# Side-chain replacements in a nanobody against glyoxalase

The target is a glyoxalase from Lactobacillales: MINKTRIMLYVEDVEIIAHFWVDTIDAIELERQDLPENFLSITLKINDQVEFSLFPKEFIKKYSPEVLGNTPSIMLFSSNFKELHQKIENAMDIMIQGSLQTFAFPDPEGNYFVIAEA

The starting nanobody, numbered sequentially rather than by an antibody scheme: QVQLQESGGGLVQPGGSLRLSCAASGFTFDNSLDYWVRQAPEKGLEWVSTINNKDGATYYKDSVKGRFTVSRDNAKNTLYLQMNSLKPEDAAQYYCARVEYDAAGTVYRGQGTQVTVSS

Folding the sequences together gives this model.
């Protein structure tokens, strides 16, 4: 049984991206961790089963660039779908994919995510 | 789960030497870094030295290059920091840490060991 999922996100500015997720979907900052050369990582709780671990791209490029690859597409299912669509200023139009209503939206660095109606 | 425990701190005169140890329990992933950070009472947390567990490459803050040497003993699962030519500005609580940057970014840090440098 898998009880928890942590997704690694490589970003330019971990504090700006963390602030975005806290404000947008009420993510909770769980911890901040000092990395070599004063880099910072931040871990966010998305829900009871899912965390985002934010790492600076510059840190990863220096120490292990081979782990930088395409970020998987991430779909977030929400019972607050319409509220989130209205709240997110740059949210794209709602689309229907089969039986799902979805919309895409960017974070402050232009990385796109999808919210689906739960 | 990784646990880290530092030892080897103490009081030393300027110009003296200490060797810090960091005993690790648990598995060591190749895609990880072991590193030392330090904190003095009037300063924030400061990175000191890193060793890459994949290839053994070492990295140092400029102010400690030539004086400090980071190393690992894989058989003992232990990280070391050899500190020579110690200066008053090196006095701090020293922590070892590990970041597993390919295992969802997990960071482990020990409880720390105190290094005091006084004349």
């Amino acid at each position: 049984m898998i009880n928890k999922t942590r997704i690694m996100l490589y970003v330019e500015d971990v504090e700006i991206i963390a602030h975005f997720w806290v404000d947008t979907i009420d993510a909770i900052e769980l911890e901040r961790q000092d990395l070599p050369e004063n880099f910072l990582s931040i871990t966010l709780k998305i829900n009871d089963q899912v965390e985002f671990s934010l790492f600076p791209k510059e840190f990863i490029k220096k120490y292990s660039p081979e782990v930088l690859g395409n970020t998987p597409s991430i779909m977030l299912f929400s019972s607050n779908f319409k509220e989130l669509h209205q709240k997110i200023e740059n949210a794209m139009d709602i689309m229907i994919q089969g039986s799902l209503q979805t919309f895409a939206f960017p974070d402050p660095e232009g990385n796109y995510f999808v919210i689906a109606e739960a | 789960q990784v646990q880290l425990q530092e030892s080897g701190g103490g009081l030393v005169q300027p110009g003296g030497s200490l060797r810090l140890s960091c005993a690790a329990s648990g598995f060591t992933f190749d895609n990880s870094l072991d590193y030392w950070v330090r904190q003095a009472p009037e300063k924030g947390l400061e990175w000191v030295s890193t060793i890459n567990n994949k290839d053994g490459a070492t990295y140092y803050k400029d102010s400690v290059k030539g004086r400090f040497t980071v190393s690992r003993d894989n058989a003992k699962n232990t990280l070391y920091l050899q500190m020579n030519s110690l200066k008053p500005e090196d006095a701090a609580q020293y922590y070892c840490a590990r970041v597993e940057y390919d295992a969802a970014g997990t960071v482990y840090r020990g409880q720390g060991t105190q290094v005091t440098v006084s004349s």

All structures and binding effects here are computed predictions, not experimental measurements.

## The CDR loops

Does combining L33R, Y35V and N52I make this nanobody a weaker binder? Yes, it is predicted to be far weaker. In the starting design, which is the first template, Leu33 rests against target Phe59 and Tyr63, and Asn52 grazes Tyr63. Binder Tyr35 hydrogen-bonds to the backbone of target Asp34 and lies against Leu35 and Pro36. The variant cannot be placed reliably, so a charge among aromatic rings and the loss of Tyr35 are only plausible causes.

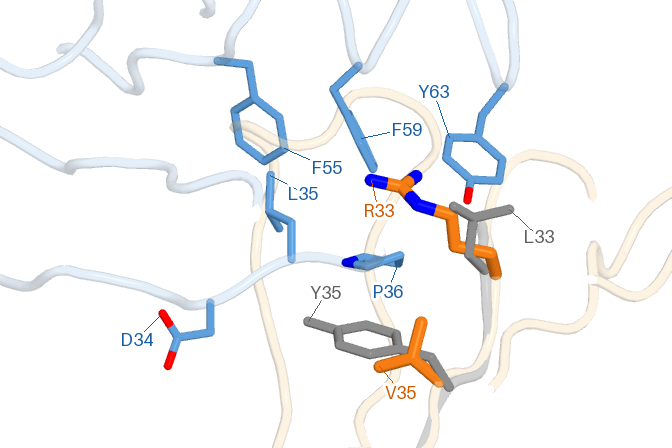
L33R and Y35V, laid onto the template's pose near target Asp34, Pro36, Phe59 and Tyr63, with old side chains gray, new ones orange and target residues blue. Each close-up shows one of several predicted models, with close polar atoms joined by dashes; some don't hold up in repeat predictions, and the text doesn't count them.

Should I prioritize Y35V, Y59S and T106H together when choosing which binders to make? No, predicted binding falls steeply. In the template, Tyr59 leans on target Tyr63, and Thr106 brushes target Arg6. No dependable pose emerges, but removing two contacting rings, Tyr35 and Tyr59, may leave too little surface to hold on with.

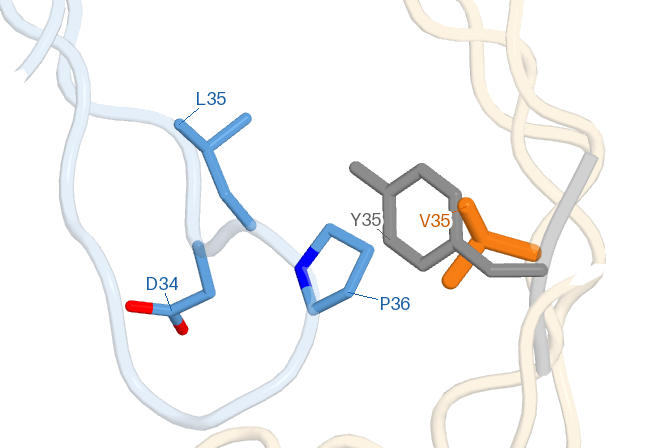
Y35V beside target Asp34, Leu35 and Pro36.

Could K54H, Y101T and V107E give the binder a tighter hold? No, the modelled hold is much looser. The template's Lys54 forms a salt bridge with target Glu66, while its Tyr101 and Val107 meet target Ser64 and Gln33, respectively. With all of these changed and the variant's placement uncertain, no single replacement can be blamed.

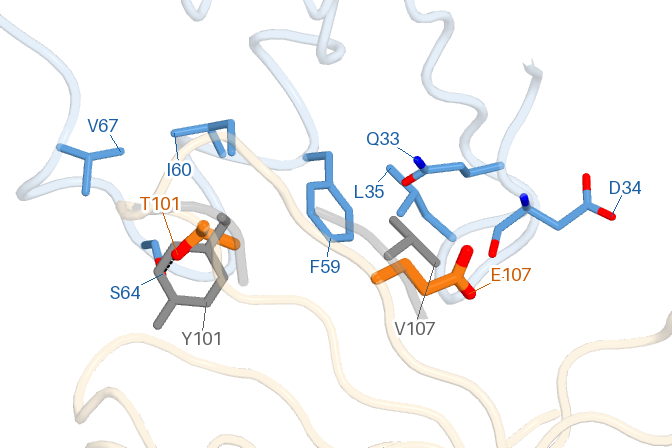
Y101T and V107E near target Gln33, Asp34, Phe59 and Ser64.

Would Y35F with D102Q and A104L be considered affinity-maturing? No, this step erodes predicted affinity. Phenylalanine keeps the ring of binder Tyr35 but lacks the hydroxyl that can bond to the target backbone. In the template, Asp102 touches target Val67, and Ala104 sits against target Arg6 with a backbone hydrogen bond to Ser53. The missing hydroxyl or the bulk of leucine could matter, but there is no trustworthy pose to tell.

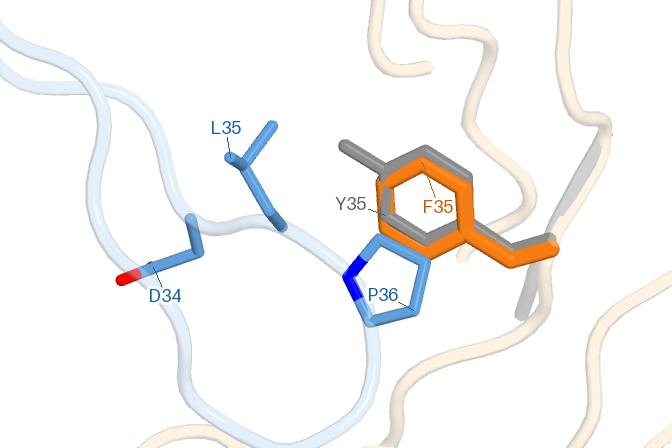
Y35F beside target Asp34, Leu35 and Pro36.

Does the V107A variant bind more tightly than the template does? No, it is expected to bind less tightly. Binder Val107 nestles against target Gln33, and with alanine the nanobody has no clear placement. Because this replacement comes alone, it suggests that valine's branched bulk provides useful packing.

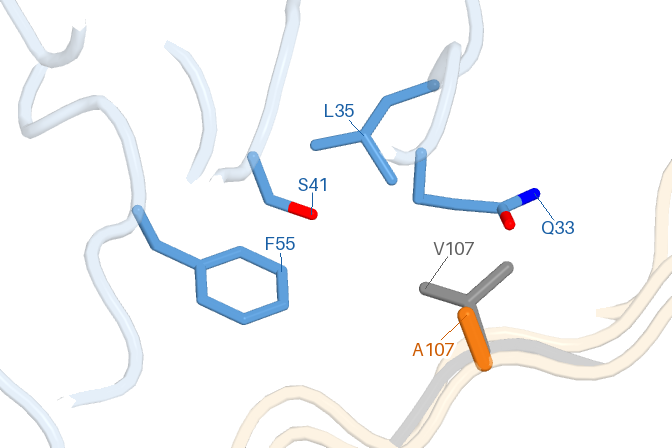
V107A among target Gln33, Leu35, Ser41 and Phe55.

## CDR2 and the target's Glu37 loop

How would you describe the impact of Y59T on binding? Positive, according to the prediction. Binder Tyr59 lies against target Tyr63, whereas threonine hydrogen-bonds to target Glu37. Elsewhere, binder Trp47 and Ala104 gain backbone hydrogen bonds to target Asn38 and Arg6, respectively, and binder Tyr101 reaches Tyr63. The smaller side chain may let the whole nanobody settle better. Y59T joins the template.

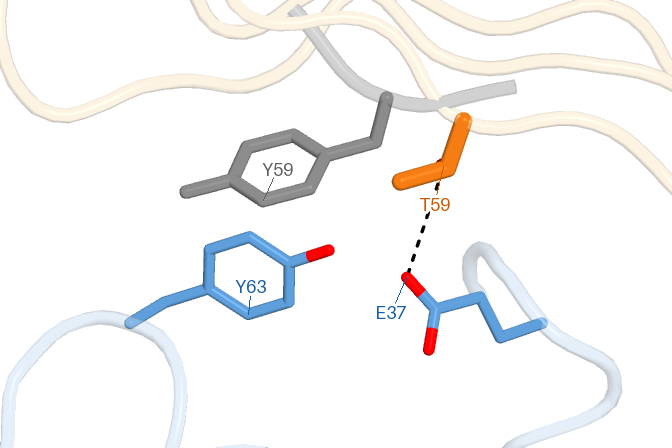
Y59T with target Glu37 and Tyr63.

## CDR3 and the contacts around binder Tyr35

Do Y101L, A103G and T106R make the nanobody a weaker binder? No, a stronger one by prediction. Binder Leu101 keeps tyrosine's contacts with target Tyr63 and Ser64, and adds nonpolar packing against Phe59 and a backbone hydrogen bond to Ser64. Binder Gly103 skims target Met8, as alanine does, and also Tyr10, while binder Arg106 finds no lasting partner.

Binder Asn31 gains hydrogen bonds to target Ser64 and Glu66, and binder Ala104 loses its bond to Arg6. Leucine may fit this aromatic patch better, though the step does not isolate it. All three replacements are carried forward.

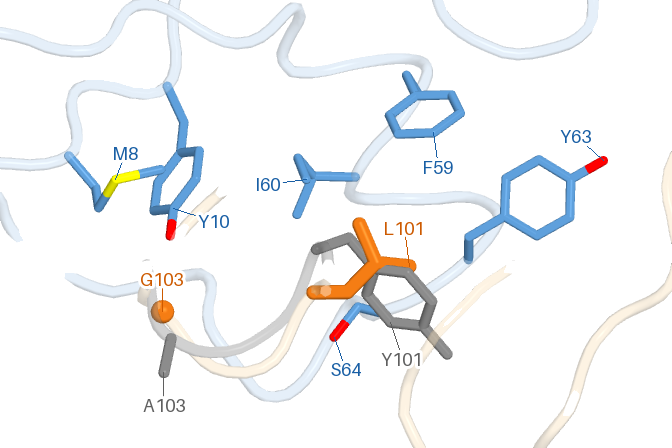
Y101L and A103G near target Met8, Tyr10, Phe59, Tyr63 and Ser64.

Should I prioritize G103A? There is no particular reason to, as computed binding is about the same. The restored alanine lacks glycine's faint contacts with target Met8 and Tyr10, and binder Leu101 loses its backbone bond to target Ser64. The previous gain therefore probably owes more to Y101L, T106R or both. The template keeps glycine.

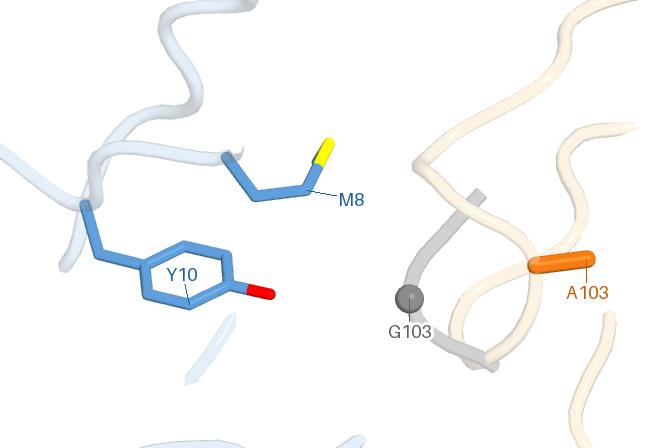
G103A beside target Met8 and Tyr10.

Could Y35N, L101H and G103V tighten the hold on the target? No, the predicted hold is far looser. Asparagine lacks the ring that binder Tyr35 lays against target Leu35 and Pro36, and histidine brings polarity to where binder Leu101 meets target Phe59 and Tyr63. Valine may also restrict CDR3. These are inferences, since the variant has no convincing pose.

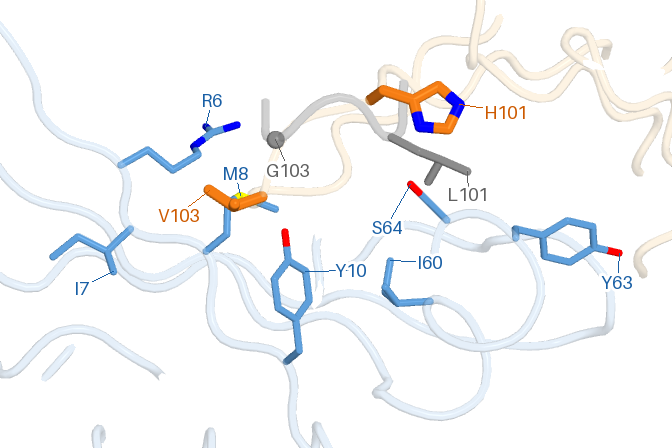
L101H and G103V, laid onto the template's pose near target Met8, Tyr10, Tyr63 and Ser64.

Would Y35L, N52K and V107Y count as an affinity-maturing step? No, modelled affinity erodes badly. Leucine cannot supply tyrosine's hydrogen bond to target Asp34, lysine adds a charge near target Tyr63, and tyrosine may be too large for valine's place against target Gln33. Without a reliable placement, these possibilities remain unresolved.

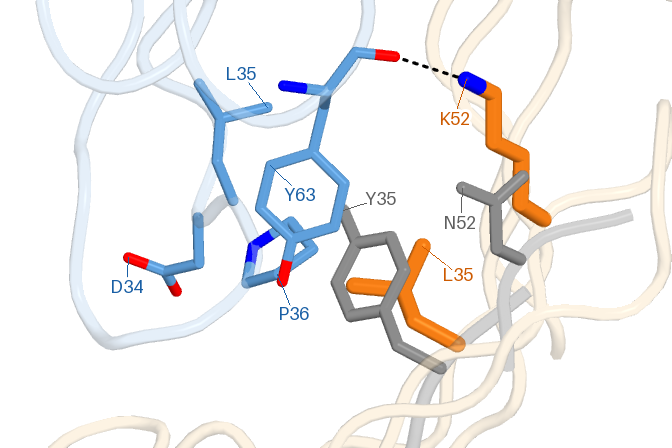
Y35L and N52K with target Asp34, Leu35, Pro36 and Tyr63.

Does the variant with Y35A, V99M and A104P bind more tightly than the template? No, far less tightly in the prediction. Alanine strips away the ring and hydroxyl of binder Tyr35. Methionine lengthens binder Val99, which fits against target Leu35 and Phe55, and proline constrains CDR3 near target Arg6 and Met8. Any of these could contribute, and the bound arrangement is uncertain.

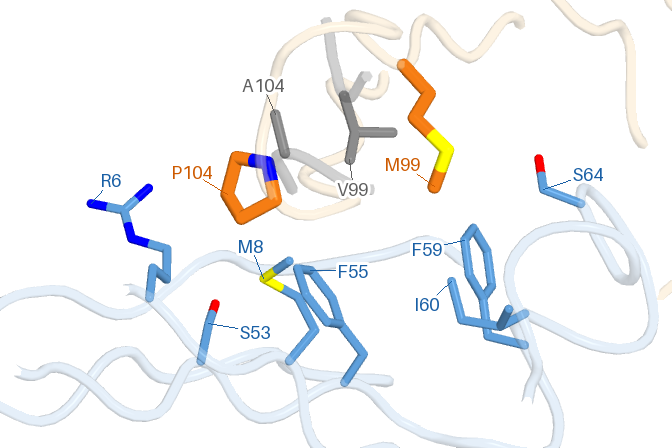
V99M and A104P near target Arg6, Met8, Ser53 and Phe55.

## The target's aromatic surface

How would you describe the impact of G105F? Positive, as modelled. Binder Gly105 hardly reaches target Met8 and Phe55, but phenylalanine presses against Tyr10, Phe55, Ile60 and Ser64, apparently filling a largely nonpolar space. Binder Val99 gains contact with target Pro36, and the bond from binder Thr59 to target Glu37 shows up again.

Binder Asn31 loses its hydrogen bonds and Lys54 its salt bridge to target Glu66, which suggests that the gains outweigh those polar links. G105F enters the template.

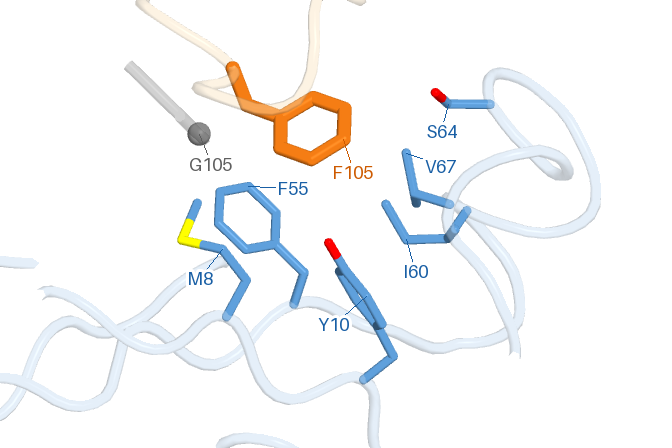
G105F among target Tyr10, Phe55, Ile60 and Ser64.

Does L33V make this a weaker binder? No, predicted binding is essentially unchanged. Binder Leu33 touches target Pro36, Phe59 and Tyr63, and the shorter valine gives up only Phe59. That contact seems dispensable, perhaps because binder Leu101 also covers the ring. The template retains leucine.

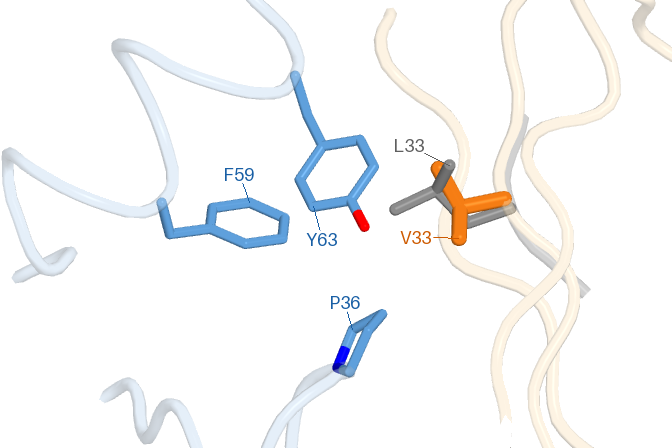
L33V beside target Pro36, Phe59 and Tyr63.

Should I prioritize F105R? No, deprioritize it, because expected binding falls. The binder's new arginine hydrogen-bonds to target Tyr10 and still meets Phe55, but loses phenylalanine's packing against Ile60 and Ser64. Binder Val99 regains contact with target Leu35, and binder Leu101 its backbone bond to Ser64, without making up the difference. The site appears to prefer a nonpolar ring, and Phe105 stays.

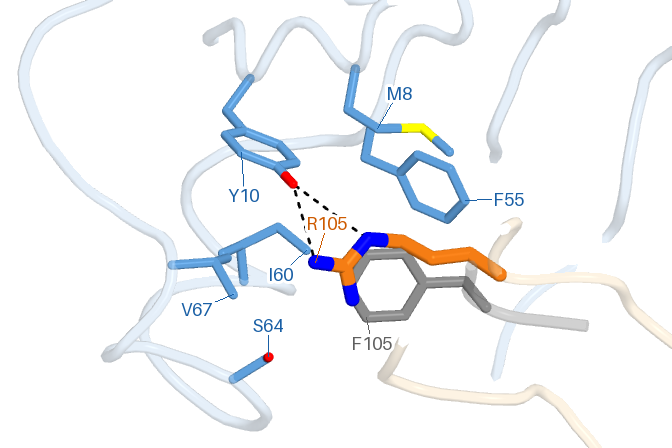
F105R among target Tyr10, Phe55, Ile60 and Ser64.

## CDR2 beside target Glu37 and Tyr63

Could T59S give the binder a tighter hold? No, the computed hold stays similar. Binder Thr59 both rests against and hydrogen-bonds to target Glu37, whereas serine only grazes it. The benefit of Y59T may thus come more from removing the large ring than from adding that bond. Threonine remains in the template.

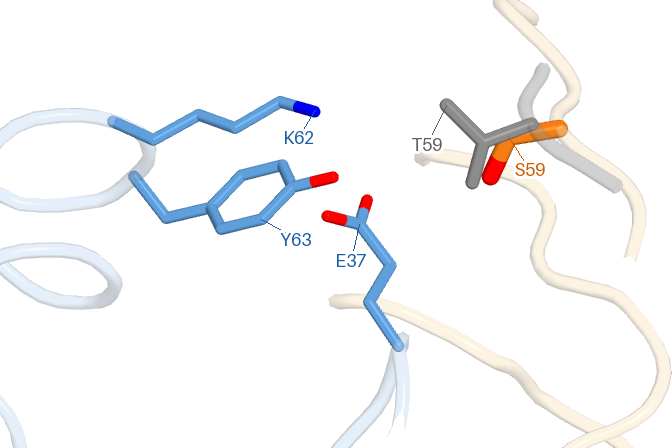
T59S near target Glu37, Lys62 and Tyr63.

Would N52D be an affinity-maturing replacement? No, predicted affinity stays about flat. Either side chain makes only glancing contact with target Tyr63, so the new charge probably has little to act on. Binder Thr59 loses its hydrogen bond to target Glu37 at no evident cost. The template keeps Asn52.

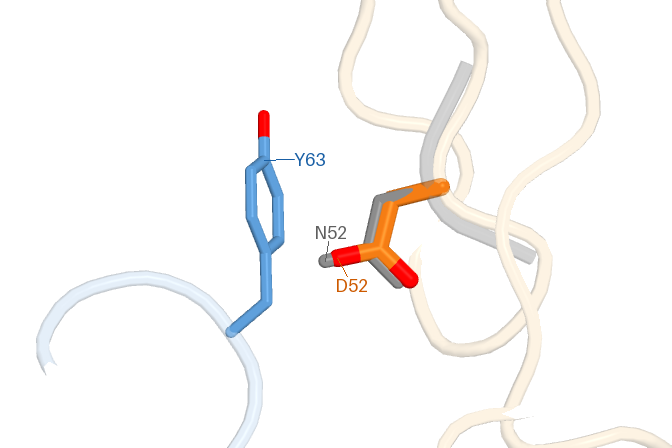
N52D beside target Tyr63.

## The whole interface

The best design carries Y59T, Y101L, A103G, G105F and T106R: QVQLQESGGGLVQPGGSLRLSCAASGFTFDNSLDYWVRQAPEKGLEWVSTINNKDGATTYKDSVKGRFTVSRDNAKNTLYLQMNSLKPEDAAQYYCARVELDGAFRVYRGQGTQVTVSS

It is predicted to bind far better than the starting nanobody, with moderate confidence in the modelled interface.

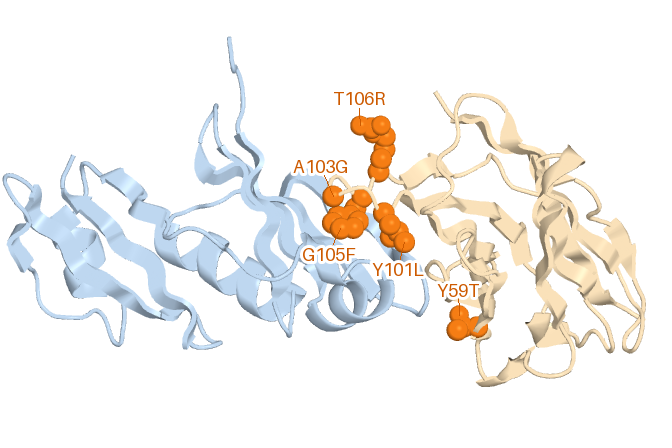
The final complex, with the target pale blue, the binder pale orange and side chains that differ from the start as orange spheres.

What does this target want from a binder? Along target Gln33 to Asn38, the predictions favor keeping the binder's Tyr35 and Val107, supported by Leu45, Trp47, Thr50 and Val99, with a small threonine or serine at position 59. On the target's aromatic surface they favor nonpolar binder side chains: phenylalanine at 105, leucine or valine at 33, and probably leucine at 101.

They argue against arginine at binder position 105, alanine at 107 and a return to tyrosine at 59. Replacing Tyr35 also looks risky, since every variant without it fares worse, although each carries other replacements too. Overall, the predictions favor well-fitted packing over extra polar links from binder positions such as 31 and 54.